Minibinder substitutions against a Bacteroidales DUF4252 domain-containing protein

The target is a DUF4252 domain-containing protein from Bacteroidales.

Target sequence: MKKATLMLVLTMAGSLAASAQDFASRFMMDFSKDTTIHCQTISPKMMEKLVNVHRKNNERAEARQLIAKLKSARIIQGADKPKYFLHAEKMLKHNRQRFIPLNQSTARGNNQIFVRRKEDFIIELIMLNKDSAAGTFTIVNLTGDMDDEFIRVLSGNK

Starting design: NDDDEEEEIKELLRISALIMNIVLTLLNLGFKIFGKKKSEDKKESQKKIIRKQIKALRRLLKIARKKGVDPELVDRIQKYADRVDKELDQ

Here is the predicted structure of the unmutated complex.
């Protein structure tokens, strides 16, 4: 009994380590041979440097509402091709227990927001967009400790 | 030391430009996702956030230019900031 319990704990620890990758990095791996889509990344280390600069030189309330709550950020951009948007939706479907729509109006269509929550915070946010007029496809993937104020600023609400 | 300071300024410039691009993308997508007819107060509040980010970026651009840090990078980021300012005045 005790030896079987110990083996279960070790297995679970390995699984938790494997789940550390963010959504955008998994998307880019699935399209690793595609040179027509590009990913811009702000790593946690880069984000820390920016937060320190804001603290030293000039603290601004509006900038703090967005930037100070982020740990990392990625933007994927490319042409509006069905394979990109459909693949991103498939990735979300395979992880519906982890990624939940922010609300019903962001669950479907050309513009979607999915979130992963821990306690009272959003720890990962994913925005999907396809814009036929501009001919563009975009993924935004944020990690951090995003609260209700972050969402209010993003949505333009008070 | 001067070499370390120049690399730090260059790195901060790149990070600040990327943050501004992310903020712009977030606000543009937020507009598309949460409604096509936002009130003028909400649009103005979002423009205020973007203008403050541009102001911070322009301060870094001024420092980098005075120190001669990577003039080609400074010029690209300056042109980007100018384009964003022009779009905000629309």
């Amino acid at each position: 009994m005790k030896k079987a319990t110990l083996m279960l704990v070790l297995t679970m620890a390995g699984s938790l380590a494997a789940s550390a990758q963010d959504f955008a990095s998994r998307f880019m791996m699935d399209f690793s041979k595609d040179t027509t889509i590009h990913c811009q990344t702000i790593s946690p280390k880069m984000m820390e440097k920016l937060v320190n600069v804001h603290r030293k030189n000039n603290e601004r309330a509006e900038a703090r509402q967005l930037i100070a709550k982020l740990k990392s950020a990625r933007i994927i951009q490319g042409a509006d091709k069905p394979k990109y948007f459909l693949h991103a939706e498939k990735m979300l479907k395979h992880n519906r227990q982890r990624f939940i729509p922010l609300n019903q109006s962001t669950a479907r269509g050309n513009n979607q927001i999915f979130v992963r929550r821990k306690e009272d915070f959003i720890i990962e946010l994913i925005m999907l967009n396809k814009d036929s007029a501009a001919g563009t496809f975009t993924i935004v993937n944020l990690t951090g400790d995003m609260d209700d104020e972050f969402i209010r600023v993003l949505s333009g609400n008070k | 030391n001067d070499d370390d300071e120049e690399e730090e300024i260059k790195e901060l410039l790149r990070i600040s430009a990327l943050i501004m691009n992310i903020v712009l993308t977030l606000l543009n997508l937020g507009f598309k996702i949460f409604g096509k007819k936002k009130s003028e107060d909400k649009k103005e509040s979002q423009k205020k956030i973007i203008r403050k980010q541009i102001k911070a970026l322009r301060r870094l651009l001024k420092i980098a230019r005075k120190k001669g840090v990577d003039p080609e990078l400074v010029d690209r980021i300056q042109k980007y900031a100018d384009r964003v300012d022009k779009e905000l005045d629309q």

Structures and effects alike were computed from models of the interface, and nothing here was measured by experiment.

The first variant was built on the starting design, which served as the baseline, meaning the best design so far. It carried K52G in the binder's helix 2, where K52 made only slight contact with the target's E62. Note re K52G: predicted to improve affinity for the target, by a plain margin, so it became the new baseline. G52 grazed the target's E62 and A63. Elsewhere, the binder's Q46 and Q53 side chains gained hydrogen bonds to the target's backbone at V153 and A63, while binder N21 lost its hydrogen bond to target Q40. The smaller residue may have let its neighbours settle better, but the contacts don't prove it, and glycine usually loosens a helix.

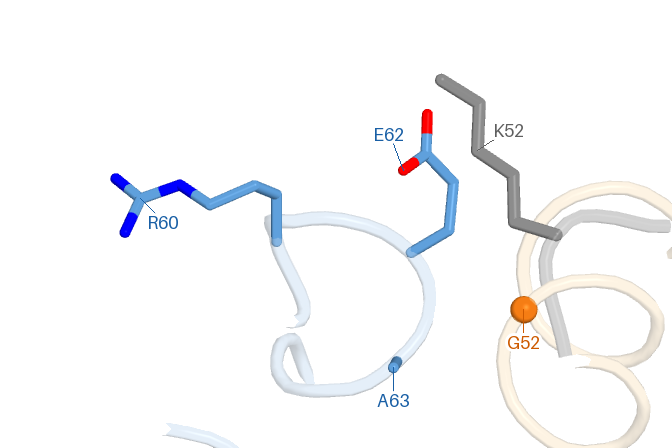
Close-up of K52G near the target's R60, E62 and A63, with the old side chain in gray, the new one in orange and the target's residues in blue. Here and below, any dashes link polar atoms that lie close in one sampled model; the text follows the consensus of the predictions, so the two can differ.

The next variant paired V23E in helix 1 with K38F in the loop that follows it. V23 packed against the target's L66, and K38 lightly touched the target's S155 and G156. With V23E and K38F in place, the binder was predicted to underperform the baseline by a wide margin, and neither substitution was kept. The model gave no pose firm enough to read new contacts from. Putting a negative charge where valine had met a greasy leucine is a likely factor, though the share owed to K38F is unknown.

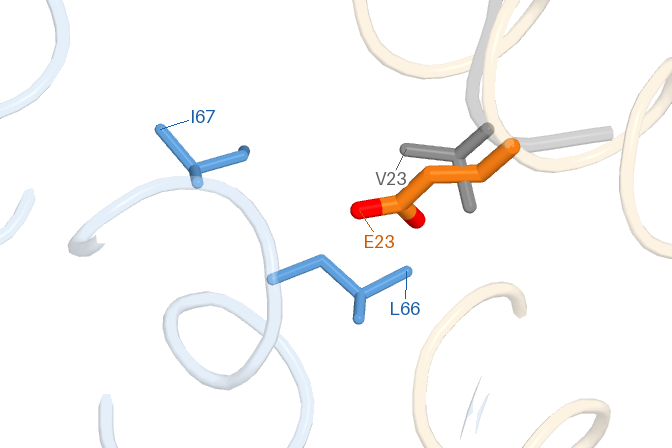
Close-up of V23E, laid onto the earlier design's pose, with the target's L66 and I67.

Three substitutions came together next: L26A in helix 1, Q53E in helix 2 and R76Y in helix 3. L26 packed on the target's M127, V140, L142 and L154. Q53 packed on target A63 and hydrogen-bonded to its backbone, while R76 had no steady contact with the target. L26A, Q53E and R76Y vs. the baseline (predicted binding): a plain advantage to the variant, and all three were carried forward. A26 only grazed M127, V140 and L154, and E53 packed on target I67. Y76 packed on the target's V9 and L10 and hydrogen-bonded to the backbone of V9. Those tyrosine contacts may have helped, but no single substitution can be credited.

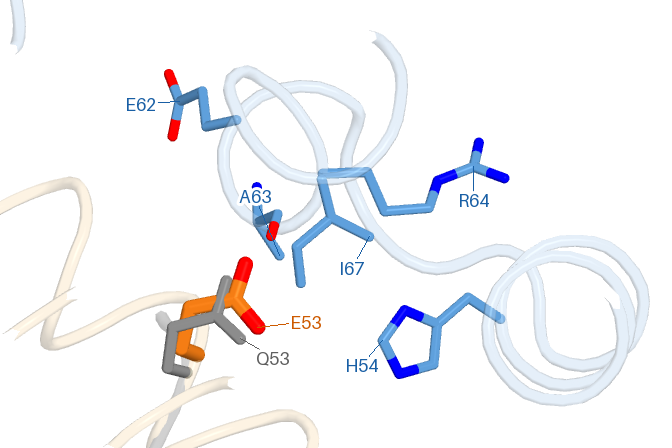
Close-up of Q53E with the target's H54, E62, A63, R64 and I67.

The following variant combined K32N in helix 1 with Q46D in helix 2. K32 formed a salt bridge with the target's D131, and the side chain of Q46 hydrogen-bonded to the backbone of target V153. Here's the takeaway for K32N and Q46D: predicted binding held steady, and the baseline was left unchanged. N32 lightly touched target N111, and D46 no more than grazed V153. Binder K42 gained a hydrogen bond to the backbone of target L154 and packed on S155, which may have offset the losses.

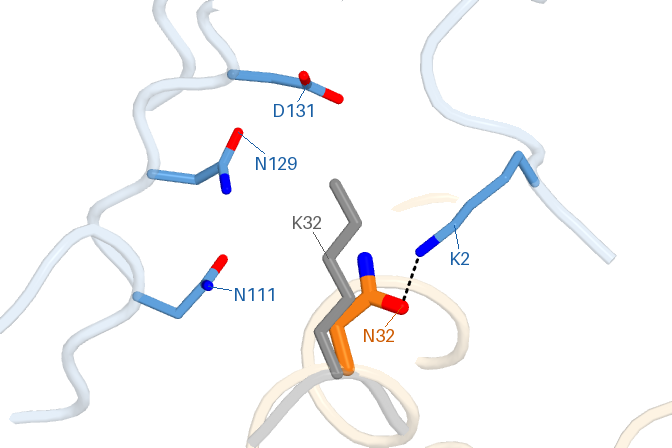
Close-up of K32N with the target's K2, N111, N129 and D131.

I54V, in helix 2, was tried alone. I54 had no steady contact with the target. Note re I54V: predicted to leave affinity for the target about as it was, so the baseline stood. V54 made no steady contact either, which fits a small trim at a position away from the target. Binder I49 lost its packing on target L66, while Q46 gained a hydrogen bond to the backbone of L154.

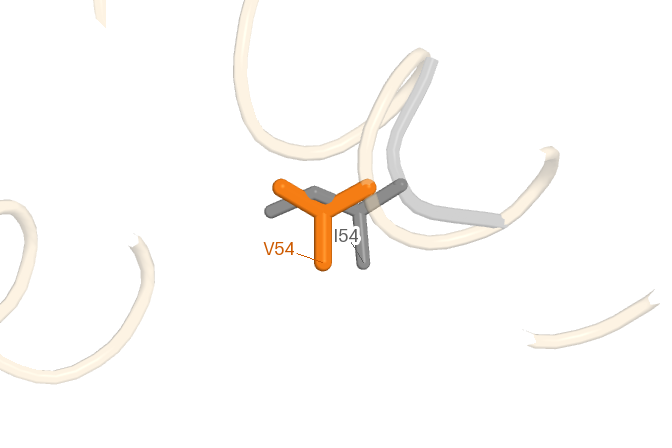
Close-up of I54V, with no target residue close enough to be drawn.

L18A, in helix 1, was also a lone substitution. L18 packed on the target's M12, Q40 and I42. With L18A in place, the binder was predicted to underperform the baseline by a plain margin, and L18 was retained. A18 kept only the contact with I42. The likely reason is the loss of greasy surface, since alanine is much smaller than leucine.

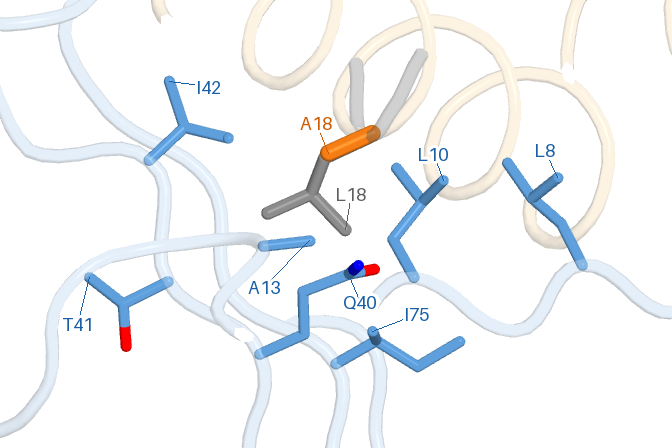
Close-up of L18A with the target's L8, L10, A13, Q40, T41, I42 and I75.

Another variant joined A56E in helix 2 to Y76F in helix 3. A56 packed on the target's H54. Y76 packed on target V9 and L10 and held its hydrogen bond to the backbone of V9. A56E and Y76F vs. the baseline (predicted binding): a plain advantage to the baseline, which was kept. E56 packed on target R64, but F76 had no steady contact. Phenylalanine lacks tyrosine's hydroxyl and can't make that hydrogen bond, a probable part of the cost, although the pair doesn't separate the two effects.

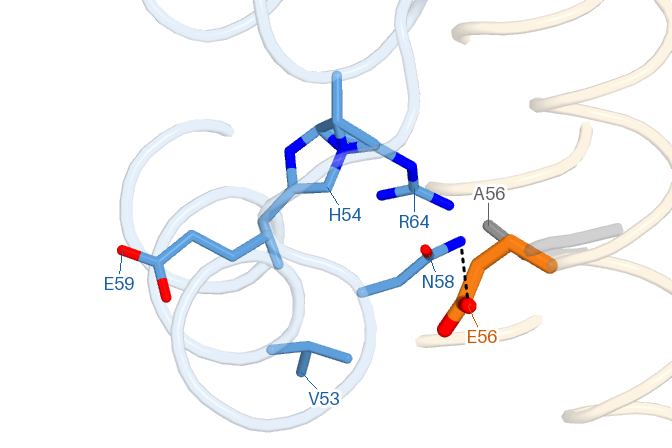
Close-up of A56E with the target's V53, H54, N58, E59 and R64.

R14H and L29F in helix 1 were then tested with K42E in helix 2. R14 packed on the target's M12, L29 on M127 and N129, and K42 on G156 and N157. Here's the takeaway for R14H, L29F and K42E: predicted binding deteriorated sharply, and none was carried forward. H14 and E42 kept the contacts of the residues they replaced, and F29 added target L128 and T138. Binder I49 lost L66 and A56 lost H54, but these contacts don't explain so large a drop.

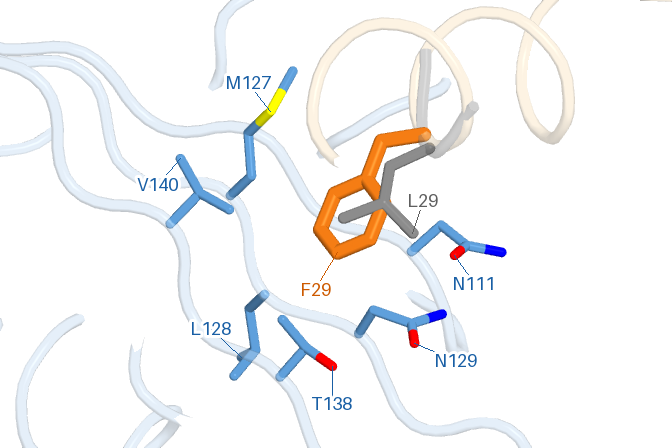
Close-up of L29F with the target's N111, M127, L128, N129, T138 and V140.

The next pair was L27F in helix 1 and A56D in helix 2. L27 packed on the target's V153 and L154, and A56 on H54. Note re L27F and A56D: predicted to improve affinity for the target, plainly, so both entered the baseline. F27 kept both of its predecessor's contacts. D56 hydrogen-bonded to target N57 and formed a salt bridge with target R60. That pairing of opposite charges may have contributed, though L27F changed at the same time.

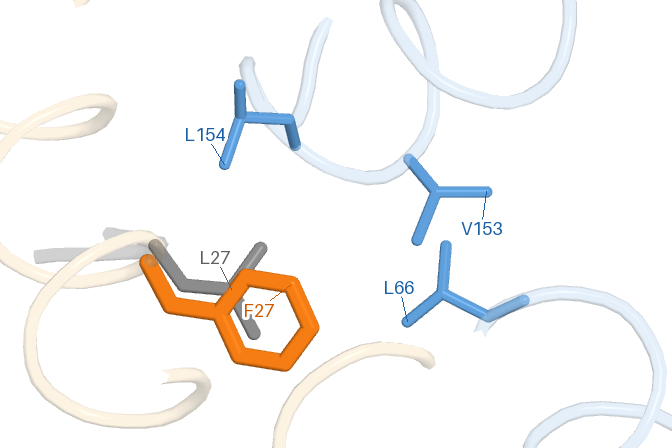
Close-up of L27F with the target's L66, V153 and L154.

Q46F, in helix 2, was tried alone. The side chain of Q46 now hydrogen-bonded to the backbone of both V153 and L154 on the target. With Q46F in place, the binder was predicted to underperform the baseline by a plain margin, and Q46 stayed. F46 had no steady contact with the target. A phenylalanine side chain can't form the hydrogen bonds that glutamine made, which probably accounts for some of the loss. Binder E53 also lost its salt bridge with target R60.

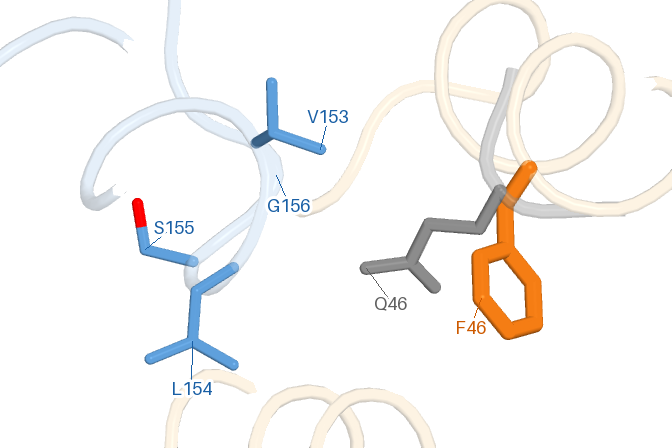
Close-up of Q46F with the target's V153, L154, S155 and G156.

K48R, a lone substitution in helix 2, kept the positive charge. K48 had only brushed the target's E62. K48R vs. the baseline (predicted binding): about a tie, and the baseline was not changed. R48 formed a salt bridge with E62, and binder K42 formed one with target E149 while losing its packing on K158. The new charge pairs apparently added little overall.

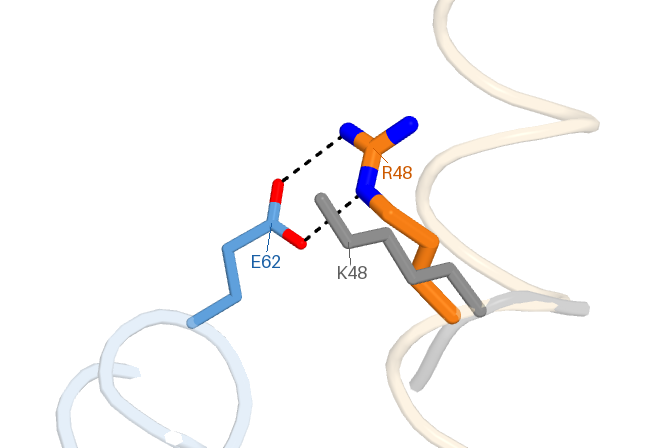
Close-up of K48R with the target's E62.

S39E in the loop came with E53D in helix 2. S39 packed on the target's K158. E53 hydrogen-bonded to target H54 and formed a salt bridge with R60. Here's the takeaway for S39E and E53D: predicted binding plainly deteriorated, and the baseline stood. Neither E39 nor D53 had a steady contact with the target. Aspartate carries the same charge as glutamate on a shorter side chain, so reach may have mattered at position 53, but the effects weren't separated.

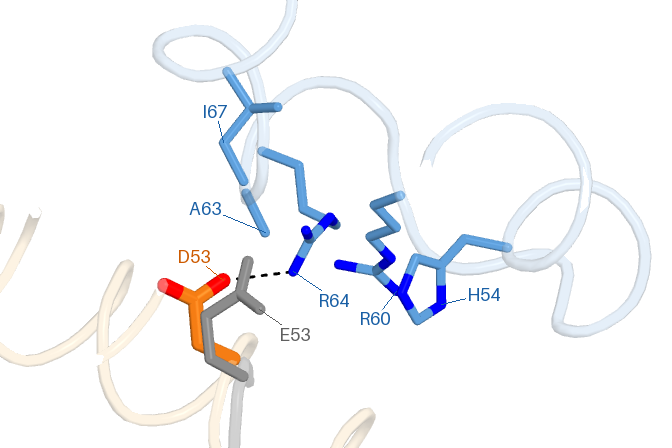
Close-up of E53D with the target's H54, R60, A63, R64 and I67.

The next variant carried F34H, at the end of helix 1, and K37F in the loop. F34 packed on the target's T106, I113 and S155, while K37 had no steady contact. Note re F34H and K37F: predicted to weaken affinity for the target, by a plain margin, so neither was adopted. H34 kept only S155, and F37 touched nothing steadily. Histidine is more polar than phenylalanine and probably suited I113 less well.

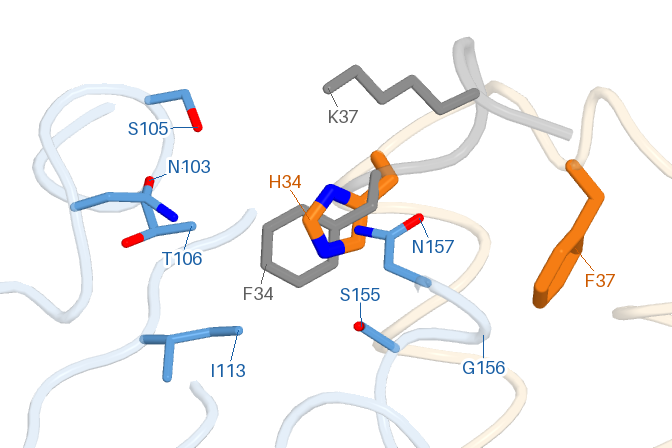
Close-up of F34H and K37F with the target's N103, S105, T106, I113, S155, G156 and N157.

I19M and A26K, both in helix 1, were tested as a pair. I19 packed on the target's I42, L50 and I67, and A26 lightly touched M127 and L154. With I19M and A26K in place, the binder was predicted to underperform the baseline by a wide margin, and both were dropped. No reliable pose emerged, so new contacts can't be described. Lysine's charge probably suits the greasy neighbours of position 26 poorly, but I19M may also have done harm.

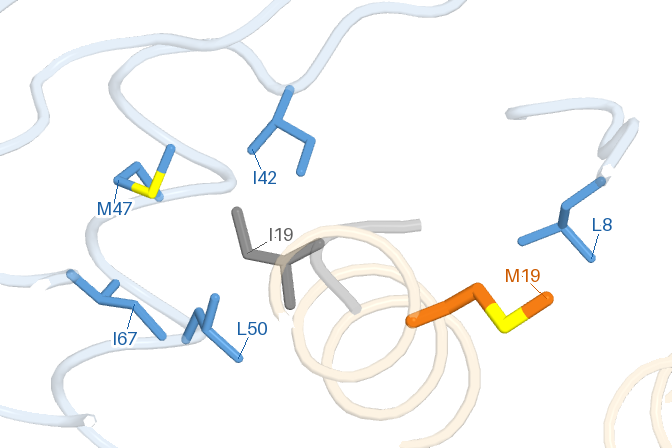
Close-up of I19M, laid onto the earlier design's pose, with the target's L8, I42, M47, L50 and I67.

Another helix 1 pair was L12T and S16Y. L12 packed on the target's V53, and S16 lightly touched L50. L12T and S16Y vs. the baseline (predicted binding): a plain advantage to the baseline, which remained in use. Y16 packed on target L50, V53 and H54, but T12 merely grazed V53. Losing leucine's greasy surface may have outweighed the added tyrosine contacts. Binder D56 also lost its hydrogen bond to target N57.

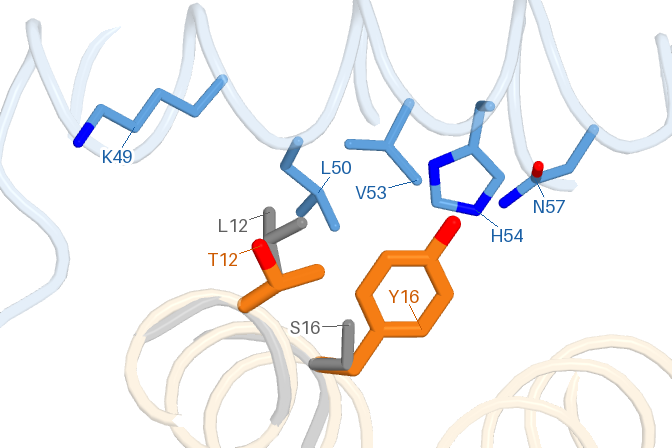
Close-up of S16Y and L12T with the target's K49, L50, V53, H54 and N57.

I33T in helix 1 was paired with D56V in helix 2. I33 packed on the target's T106, N111 and I113, while D56 held its hydrogen bond to N57 and salt bridge with R60. Here's the takeaway for I33T and D56V: predicted binding plainly improved, and the pair became part of the baseline. T33 kept all three contacts. V56 packed on target H54 but gave up the polar links to N57 and R60. Binder V23 gained packing on L66, F34 on N157 and I49 on E62. The contacts don't clearly explain the gain, or show which substitution brought it.

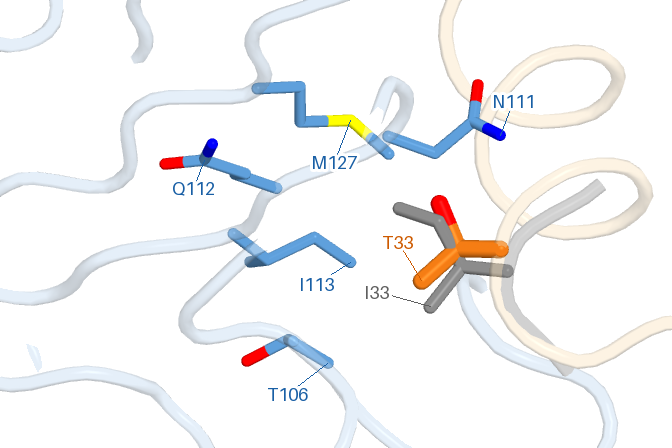
Close-up of I33T with the target's T106, N111, Q112, I113 and M127.

The last variant combined E11K in helix 1 with S45A and I49V in helix 2. E11 formed a salt bridge with the target's K49, S45 brushed V153, and I49 packed on E62, A63 and L66. Note re E11K, S45A and I49V: predicted to weaken affinity for the target, by a large margin, so the baseline stayed. K11 and A45 had no steady contact, and V49 lost E62. The whole pose shifted, and binder R14, N21 and V23 lost packing. Setting lysine opposite target K49 puts like charges together, a likely contributor among the three.

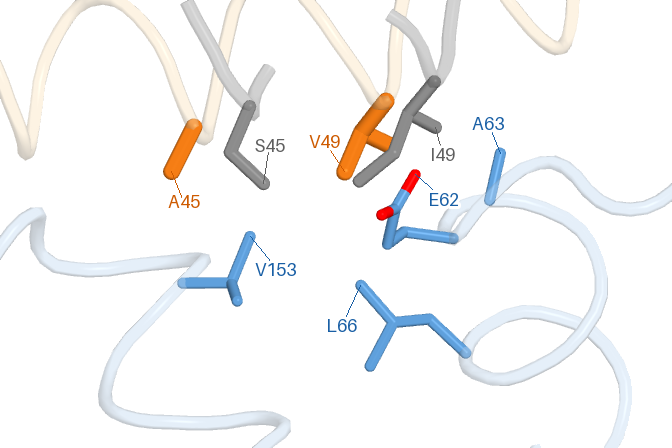
Close-up of I49V and S45A with the target's E62, A63, L66 and V153.

The best design overall was therefore the variant that added I33T and D56V, predicted to bind far better than the starting design.

Final design: NDDDEEEEIKELLRISALIMNIVLTAFNLGFKTFGKKKSEDKKESQKKIIRGEIKVLRRLLKIARKKGVDPELVDYIQKYADRVDKELDQ

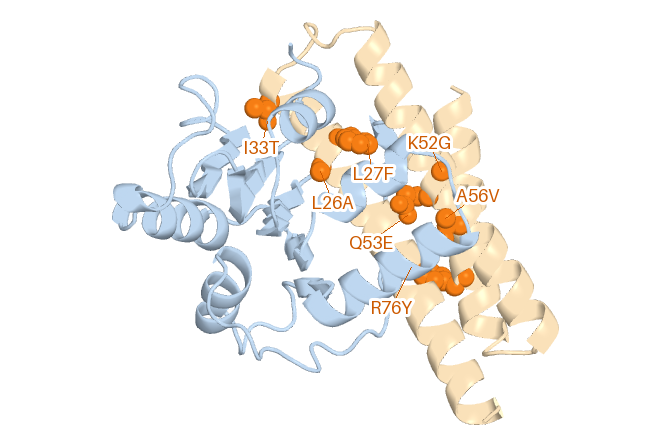
The whole final complex, with the target in pale blue, the binder in pale orange and the side chains that differ from the start as orange spheres.

For this target, the predictions favor a binder whose helix 1 presents a greasy face. L12, I15, L18, I19, I22 and V23 meet target residues such as V53, L50, I42, I67 and L66, with L29 and F34 further along. The clearest evidence is at position 18, where trimming leucine to alanine was costly on its own. Losses at 12, 19, 23 and 34 point the same way but came in pairs. Position 26 accepted a small alanine, and 33 a threonine, each within a favored combination.

In helix 2, the predictions favor glutamine at 46, able to hydrogen-bond to the target's backbone; phenylalanine there was worse on its own. Glycine at 52 was favored on its own. Glutamate at 53 looks preferable to the shorter aspartate, though that comparison was paired. Position 56 is less clear-cut: aspartate and then valine appeared in favored pairs, glutamate in a disfavored one. In helix 3, tyrosine at 76 can both pack and hydrogen-bond near target V9.

Charge is best matched to its surroundings: an acid at 11 suits target K49, while the salt bridge from K32 to D131 seems dispensable, since losing it alongside Q46D cost little. The main things to avoid are charges facing greasy patches, as at 23 and 26, and lysine opposite K49, though each of these warnings rests on substitutions made together.